# Nanobody variants against a polymerase beta nucleotidyltransferase domain-containing protein

Target, a polymerase beta nucleotidyltransferase domain-containing protein: MNNLDDIKKEIRPILKKYGIKKAGIFGSSARGESVVNDLDLLVKIDKKISLLEFIGIQQELEDKLGMKVDLVEYEAIKPALKEDILRDEEPVL

Starting nanobody, numbered sequentially along the chain: DVQLVESGGGLVQPGGSLRLSCAASGRTSGIDEMGWFRQAPGKEREFIGAIDWNGGSTYYALSEYGRFTISRDNSKNTLYLQMNSLRPEDTAVYYCAAASDRPGGRSEPDLYWGQGTLVTVSS

This is the structural model for those sequences.
């Protein structure tokens, strides 16, 4: 059984390798153990990032966890959803 | 479909140089970016760098430290990776990748991979 604390420990080194200093788990993953196949993850990326690098981060996280990772930048959150997403966010970094 | 074929891998001594090539064929008109990844034994696949197909801008992983240079030849649909000052830690299978932006596109995959070319850096 993967809980959020174990997930955080596994992904932090990968996020730090790519220079990510702010990240949080959101969505149904942040609220409970019933979601074990998908992880919704917010990241702040301070530099312009190529499409392939972003995909590479997502794939590295998926390889590490053995599950789908929906990687989303904080600046890409739709305005209508932003308050709710950030209220329930579980910080990783 | 886009087909990617890497070449130029091999055995090289520490401190040496090597140039990898990646030839793209097929439906190349939709490619937005091409780039390089590598996978060392026992590790996850790692991004090295990419080039924007239309604008020519290059992007490199933070850990790259300036030893690698990405370039392309538009007339040949070929991507290059020049690797200098090679170290044993650079031993890996190197993969070429291409990514397509498909607004209103088909259900084809957005990401294409080559088969990989092995680079071994050893005395």
């Amino acid at each position: 059984m993967n809980n959020l604390d174990d997930i955080k420990k596994e992904i932090r080194p990968i996020l730090k390798k790519y220079g990510i200093k702010k990240a949080g788990i959101f969505g149904s993953s942040a609220r409970g153990e019933s979601v074990v196949n998908d992880l919704d993850l917010l990241v702040k990326i301070d530099k312009k990032i190529s499409l392939l690098e972003f995909i590479g981060i997502q794939q590295e996280l998926e390889d590490k966890l053995g599950m789908k990772v929906d990687l989303v930048e904080y600046e890409a959150i739709k305005p209508a959803l932003k308050e709710d997403i950030l209220r329930d966010e579980e910080p990783v970094l | 479909d886009v087909q990617l074929v890497e070449s130029g891998g091999g055995l090289v001594q520490p401190g040496g140089s090597l140039r990898l090539s990646c030839a793209a064929s097929g439906r190349t008109s939709g490619i937005d970016e091409m780039g390089w990844f590598r996978q060392a034994p026992g590790k996850e696949r790692e991004f090295i760098g990419a080039i924007d197909w239309n604008g020519g801008s290059t992007y490199y992983a933070l850990s790259e430290y300036g030893r690698f240079t990405i370039s392309r030849d538009n007339s040949k649909n070929t991507l290059y990776l020049q690797m200098n000052s090679l170290r044993p830690e650079d031993t890996a299978v190197y993969y070429c990748a291409a990514a397509s932006d498909r607004p209103g596109g088909r259900s084809e995959p957005d990401l294409y991979w080559g088969q990989g070319t092995l680079v071994t850096v050893s005395s």

All structures and outcomes here are computed predictions, not measurements of affinity.

## The surface facing target Leu51 and Leu52

G35L+Y59F makes predicted binding much weaker than that of the starting design, which remains the current lead. Binder Gly35 in CDR1 grazes target Leu52, and Tyr59 in CDR2 rests against target Lys48 and Ser50. The variant has no reliable placement; leucine may crowd Leu52, although the lost tyrosine hydroxyl could also matter.

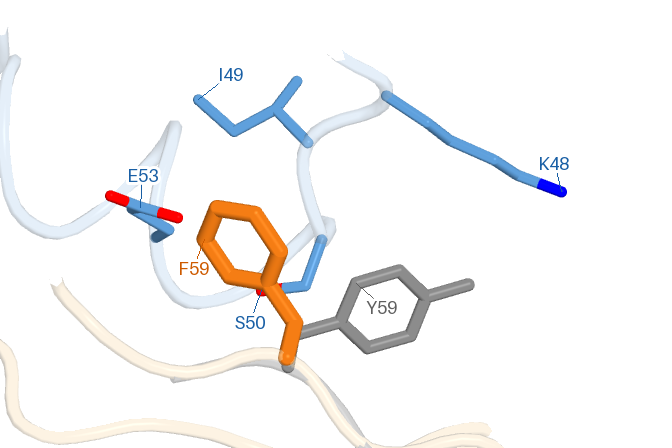
Y59F is overlaid on the earlier pose, with the old side chain gray, the new one orange, and target Lys48, Ile49, Ser50 and Glu53 blue. In every panel, a dashed line is a polar contact in that particular model; the text counts only contacts that most of the models share.

With G35L+A99D, predicted binding is again much weaker, and the pose is uncertain. Binder Ala99 in CDR3 normally meets target Leu51 and Leu52. Aspartate would bring a charge against these hydrophobic side chains, a plausible penalty alongside crowding at position 35.

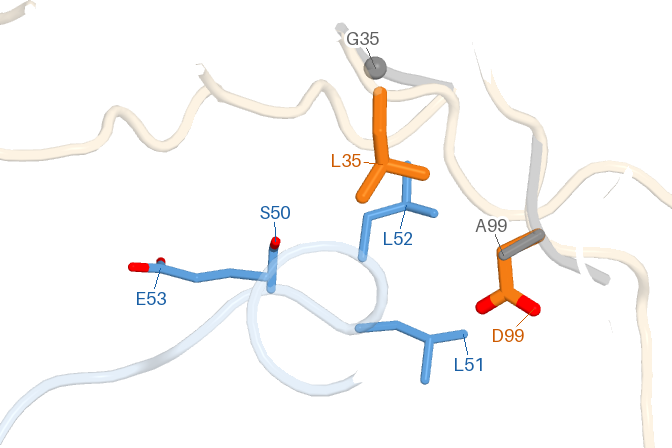
G35L+A99D is overlaid on the earlier pose near target Leu51 and Leu52.

A97V+L111I, both in CDR3, leaves predicted binding about the same and is not kept. Binder Val97 only brushes target Leu52, as alanine does, and Ile111 preserves the hydrophobic contact with target Ile55. A new salt bridge from binder Arg45 to target Asp63 brings no evident benefit.

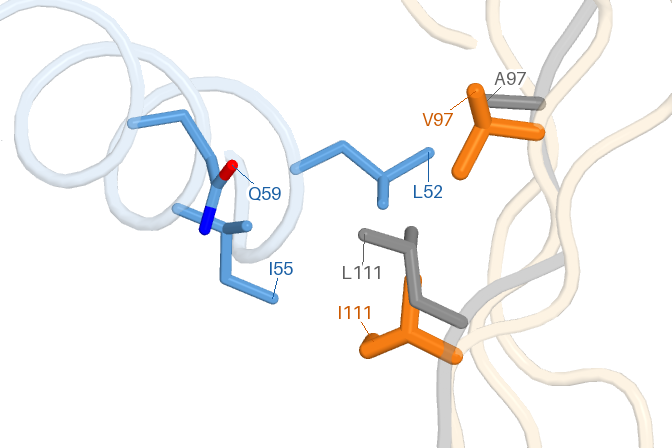
A97V+L111I is shown with target Leu52, Ile55 and Gln59.

Predicted binding is much weaker for E33R+A50R+Y59H+A99G, which yields no dependable pose. In the current lead, Glu33 in CDR1 hydrogen-bonds to the backbone of target Leu51 and Leu52, a role arginine is unlikely to reproduce. The variant also puts a bulky charge where binder Ala50 meets Leu52, shrinks Tyr59 and removes the Ala99 methyl group, so no single cause stands out.

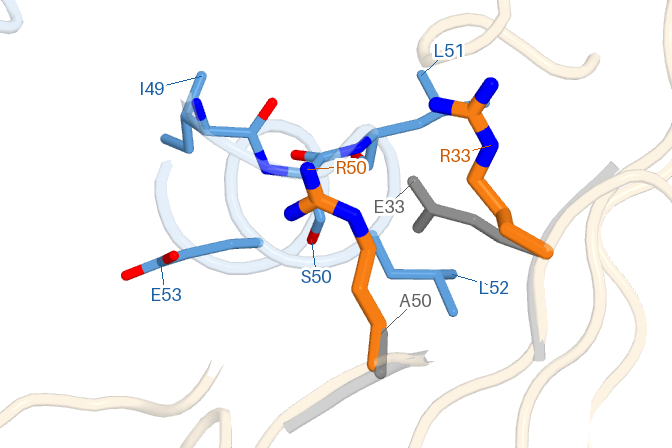
E33R+A50R is overlaid on the earlier pose beside target Ile49 through Glu53.

E33H+G35M+A98M+L111M also gives much weaker predicted binding, with no trustworthy placement. Binder Ala98 has no stable target contact, while Leu111 lies against target Ile55. Losing the Glu33 carboxylate and filling the space at Gly35 are plausible causes, though neither is isolated.

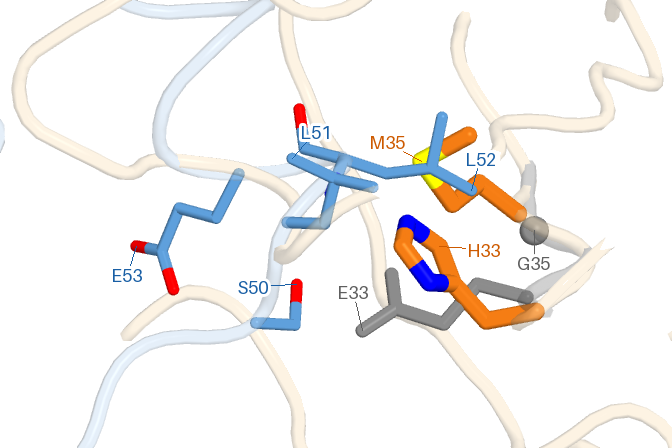
E33H+G35M is overlaid on the earlier pose beside target Ser50 through Glu53.

## CDR2 and the edges of the leucine patch

For A50S+Y59K, predicted binding is essentially unchanged, and the starting design stays. Binder Ser50 remains small and still meets target Leu52. Lys59 only skims the target loop from Lys48 to Ser50, suggesting that the tyrosine's closer packing there is dispensable.

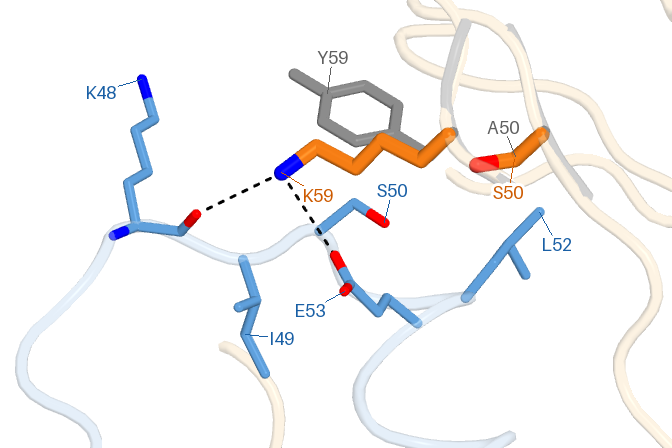
A50S+Y59K is shown near target Lys48, Ser50 and Leu52, with the old binder overlaid on the new pose.

S57E+D101M produces stronger predicted binding and becomes the current lead. Neither original residue contacts the target consistently. Now Glu57 in CDR2 forms a salt bridge with target Lys48, and Met101 in CDR3 lays a nonpolar side chain against target Leu51. Both suit their partners chemically, and either or both may account for the gain.

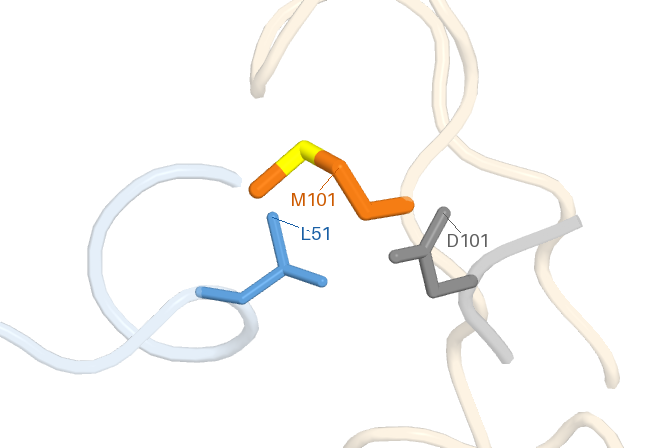
D101M is shown with target Leu51.

A50V+E57Q+Y59F+A97D leaves predicted binding much weaker than the current lead's, and its pose is unreliable. Glutamine cannot keep the salt bridge to target Lys48. Binder Ala50 and Ala97 both touch target Leu52 in the current lead, so branching at one and charge at the other may also disturb the fit.

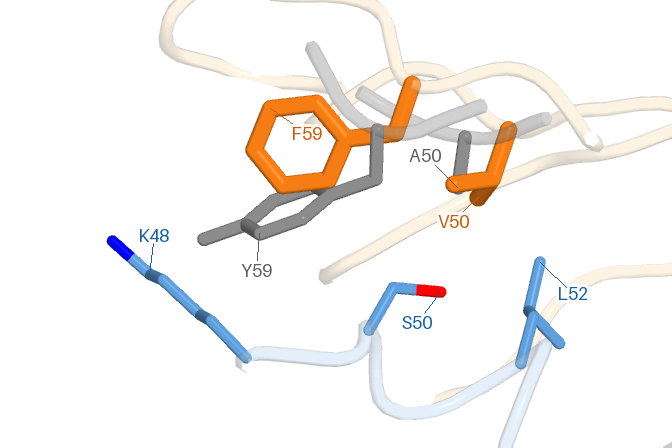
A50V+Y59F is shown with target Lys48, Ser50 and Leu52.

## CDR3 and neighboring contacts

E33D+A99D+R106N+S107G weakens predicted binding greatly, leaving no credible pose. Binder Asp33 may be too short to reach the target backbone, and Asp99 again brings charge to the leucine pair. The variant also removes binder Arg106, which contacts target Leu51 and Phe54, hydrogen-bonds to the Ile49 backbone and forms a salt bridge with Glu73. Binder Ser107 has only marginal contacts to lose.

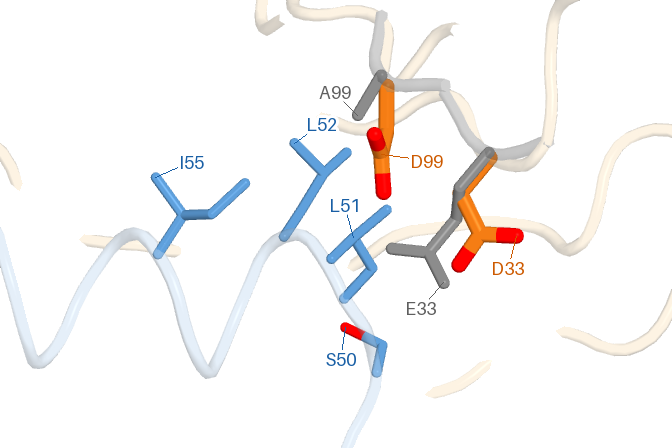
E33D+A99D is overlaid on the earlier pose near target Ser50, Leu51, Leu52 and Ile55.

Predicted binding holds roughly level with R106Y+L111Q, which is not retained. Binder Tyr106 gives up the arginine's contacts and just reaches target Ala76. Gln111 stays against target Ile55 and adds a hydrogen bond to target Gln59. Either the Arg106 contacts contribute little, or gains elsewhere offset their loss.

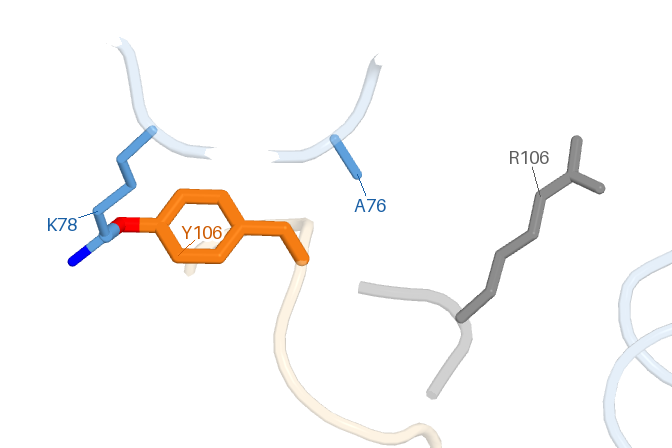
R106Y is shown near target Ala76 and Lys78, with the old binder overlaid on the new pose.

A50D+Y59W+R106G+S107H results in weaker predicted binding. Binder Trp59 still covers target Lys48 and Ser50, but Gly106 and His107 make no lasting contact. Binder Asp50 gains a hydrogen bond to target Ser50 as Glu33 loses its own. That aspartate also sits against target Leu52, where its charge may be costly.

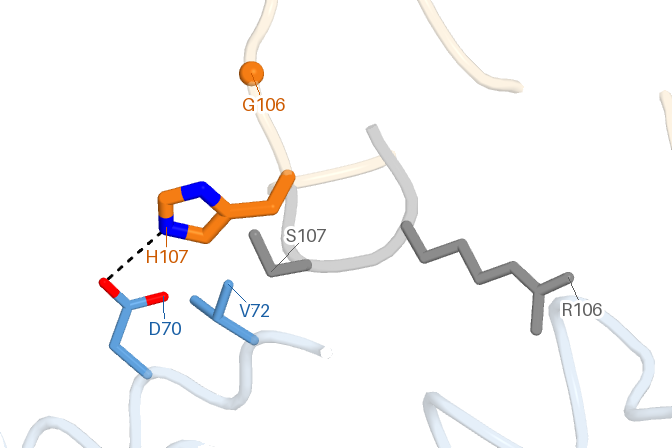
R106G+S107H is shown near target Asp70 and Val72, with the old binder overlaid on the new pose.

Y59L+L111K has little effect on predicted binding, so the current lead stands. Binder Leu59 loses touch with the target loop, and the Glu57 salt bridge disappears. Lys111 may compensate by keeping contact with target Ile55 while hydrogen-bonding to target Gln58.

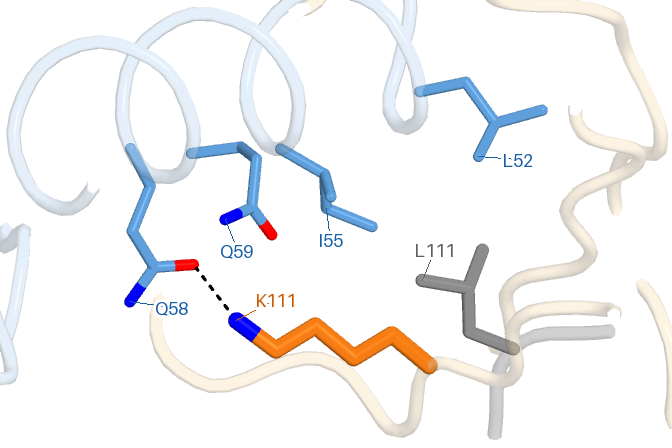
L111K is shown with target Leu52, Ile55, Gln58 and Gln59.

S100N+R106Q likewise leaves predicted binding similar and is set aside. Binder position 100 has no steady partner before or after, and Gln106 loses the arginine's interactions. Arg106 again appears replaceable, although new framework contacts, including a salt bridge from binder Glu46 to target Lys17, may mask a cost.

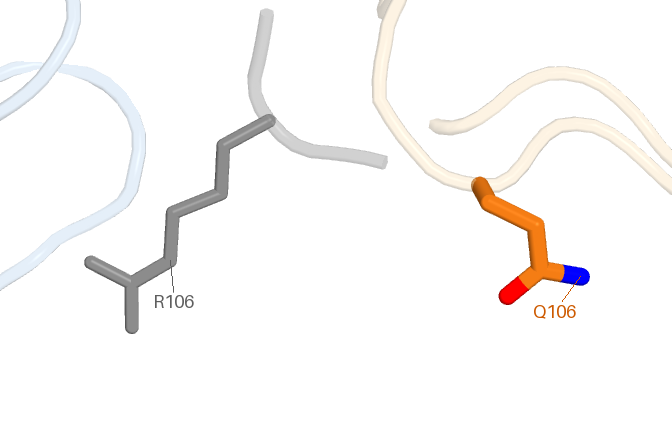
R106Q is shown with the old binder overlaid on the new pose and no target residue near enough to draw.

With A99L+S100T+E108N+L111I, predicted binding is much stronger, and this variant becomes the current lead. Binder Leu99 offers target Leu51 and Leu52 more hydrophobic surface than alanine, and Ile111 now reaches target Leu52 as well as Ile55. Thr100 and Asn108, like their predecessors, lack stable contacts. Elsewhere, binder Glu46 pairs with target Lys17, while Arg106 releases target Ile49 and Leu51. Better filling around the leucines by Leu99 is a reasonable inference, since L111I brings no gain in its earlier pairing, but A99L is never tested alone.

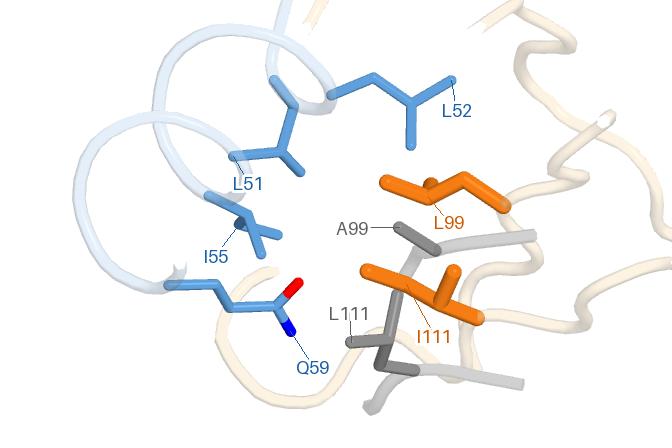
A99L+L111I is shown with target Leu51, Leu52, Ile55 and Gln59.

## CDR1 and CDR3 around the start of the target helix

E33D+G35P makes predicted binding much weaker, and the complex cannot be placed reliably. In the current lead, Glu33 hydrogen-bonds to target Ser50 and the backbone of Leu51 and Leu52, apparently capping the helix. Aspartate keeps the charge but shortens the reach, while proline at binder position 35 could distort the backbone next to target Leu52.

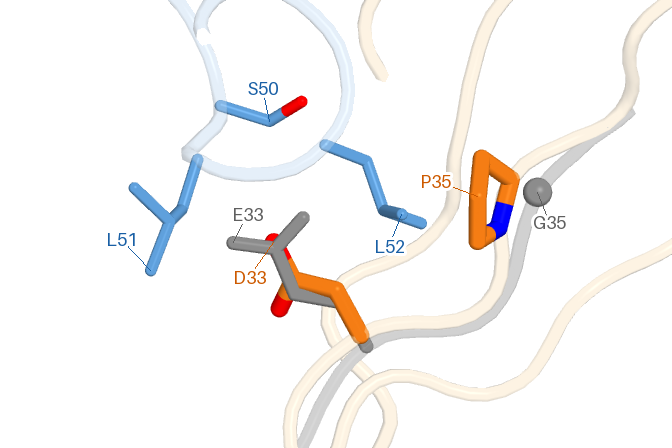
E33D+G35P is overlaid on the earlier pose beside target Ser50, Leu51 and Leu52.

Predicted binding is stronger with P103G+G105N, and both mutations are carried forward. Neither CDR3 position has a consistent target contact before or after, so contacts do not explain the gain. A change in the loop's conformational preferences is possible.

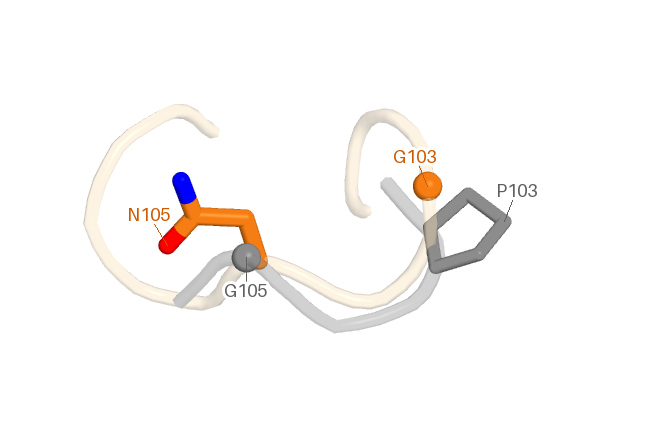
P103G+G105N is shown with no target residue near enough to draw.

L99W+P109Y gives much weaker predicted binding than the current lead. Binder Trp99 still meets target Leu51 and Leu52, and Tyr109 adds target Ile55 to the proline's contact with Leu51. However, binder Glu33 loses its packing against Leu51, Tyr59 leaves target Ile49, and Tyr60 loses a backbone hydrogen bond to target Lys47. The larger rings may push neighboring parts of the interface out of position.

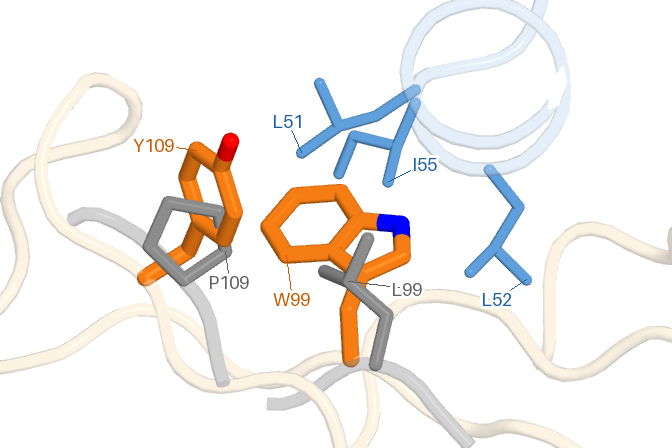
L99W+P109Y is shown with target Leu51, Leu52 and Ile55.

## The whole interface

The best design carries S57E+A99L+S100T+D101M+P103G+G105N+E108N+L111I. Its interface is modelled with confidence, and its predicted binding is much stronger than that of the starting nanobody.

Final sequence: DVQLVESGGGLVQPGGSLRLSCAASGRTSGIDEMGWFRQAPGKEREFIGAIDWNGGETYYALSEYGRFTISRDNSKNTLYLQMNSLRPEDTAVYYCAALTMRGGNRSNPDIYWGQGTLVTVSS

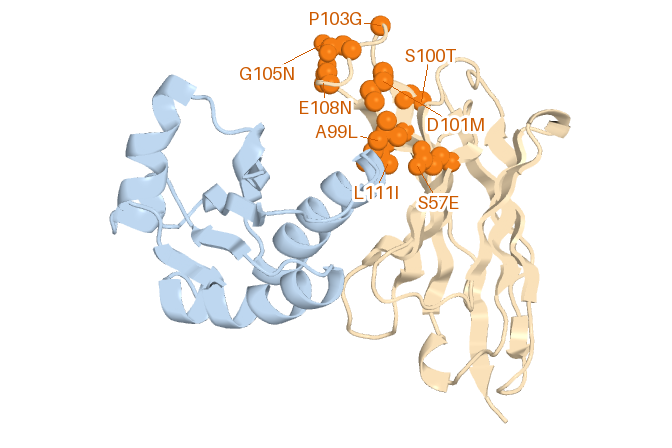
The final complex is shown with the target pale blue, the binder pale orange and side chains that differ from the start as orange spheres.

The predictions favor a close hydrophobic fit around target Leu51, Leu52 and Ile55. Binder Leu99, Met101, Pro109 and Ile111 supply it from CDR3, together with Ala50 and framework Phe37 and Phe47. Binder Glu33 anchors the helix backbone, while at the rim Glu57 and Glu46 pair with target Lys48 and Lys17, respectively. Binder positions 59, 106 and 111 accept several kinds of side chain.

They also favor keeping glutamate at binder position 33, glycine at 35, alanine or serine at 50, and a medium-sized aliphatic residue at 99. Because every variant combines mutations, these preferences remain inferences. The changes to avoid are those that accompany weaker predicted binding: replacing Glu33 or Gly35, placing charge against the target leucines from position 50, 97 or 99, and installing large aromatic rings at 99 and 109 together.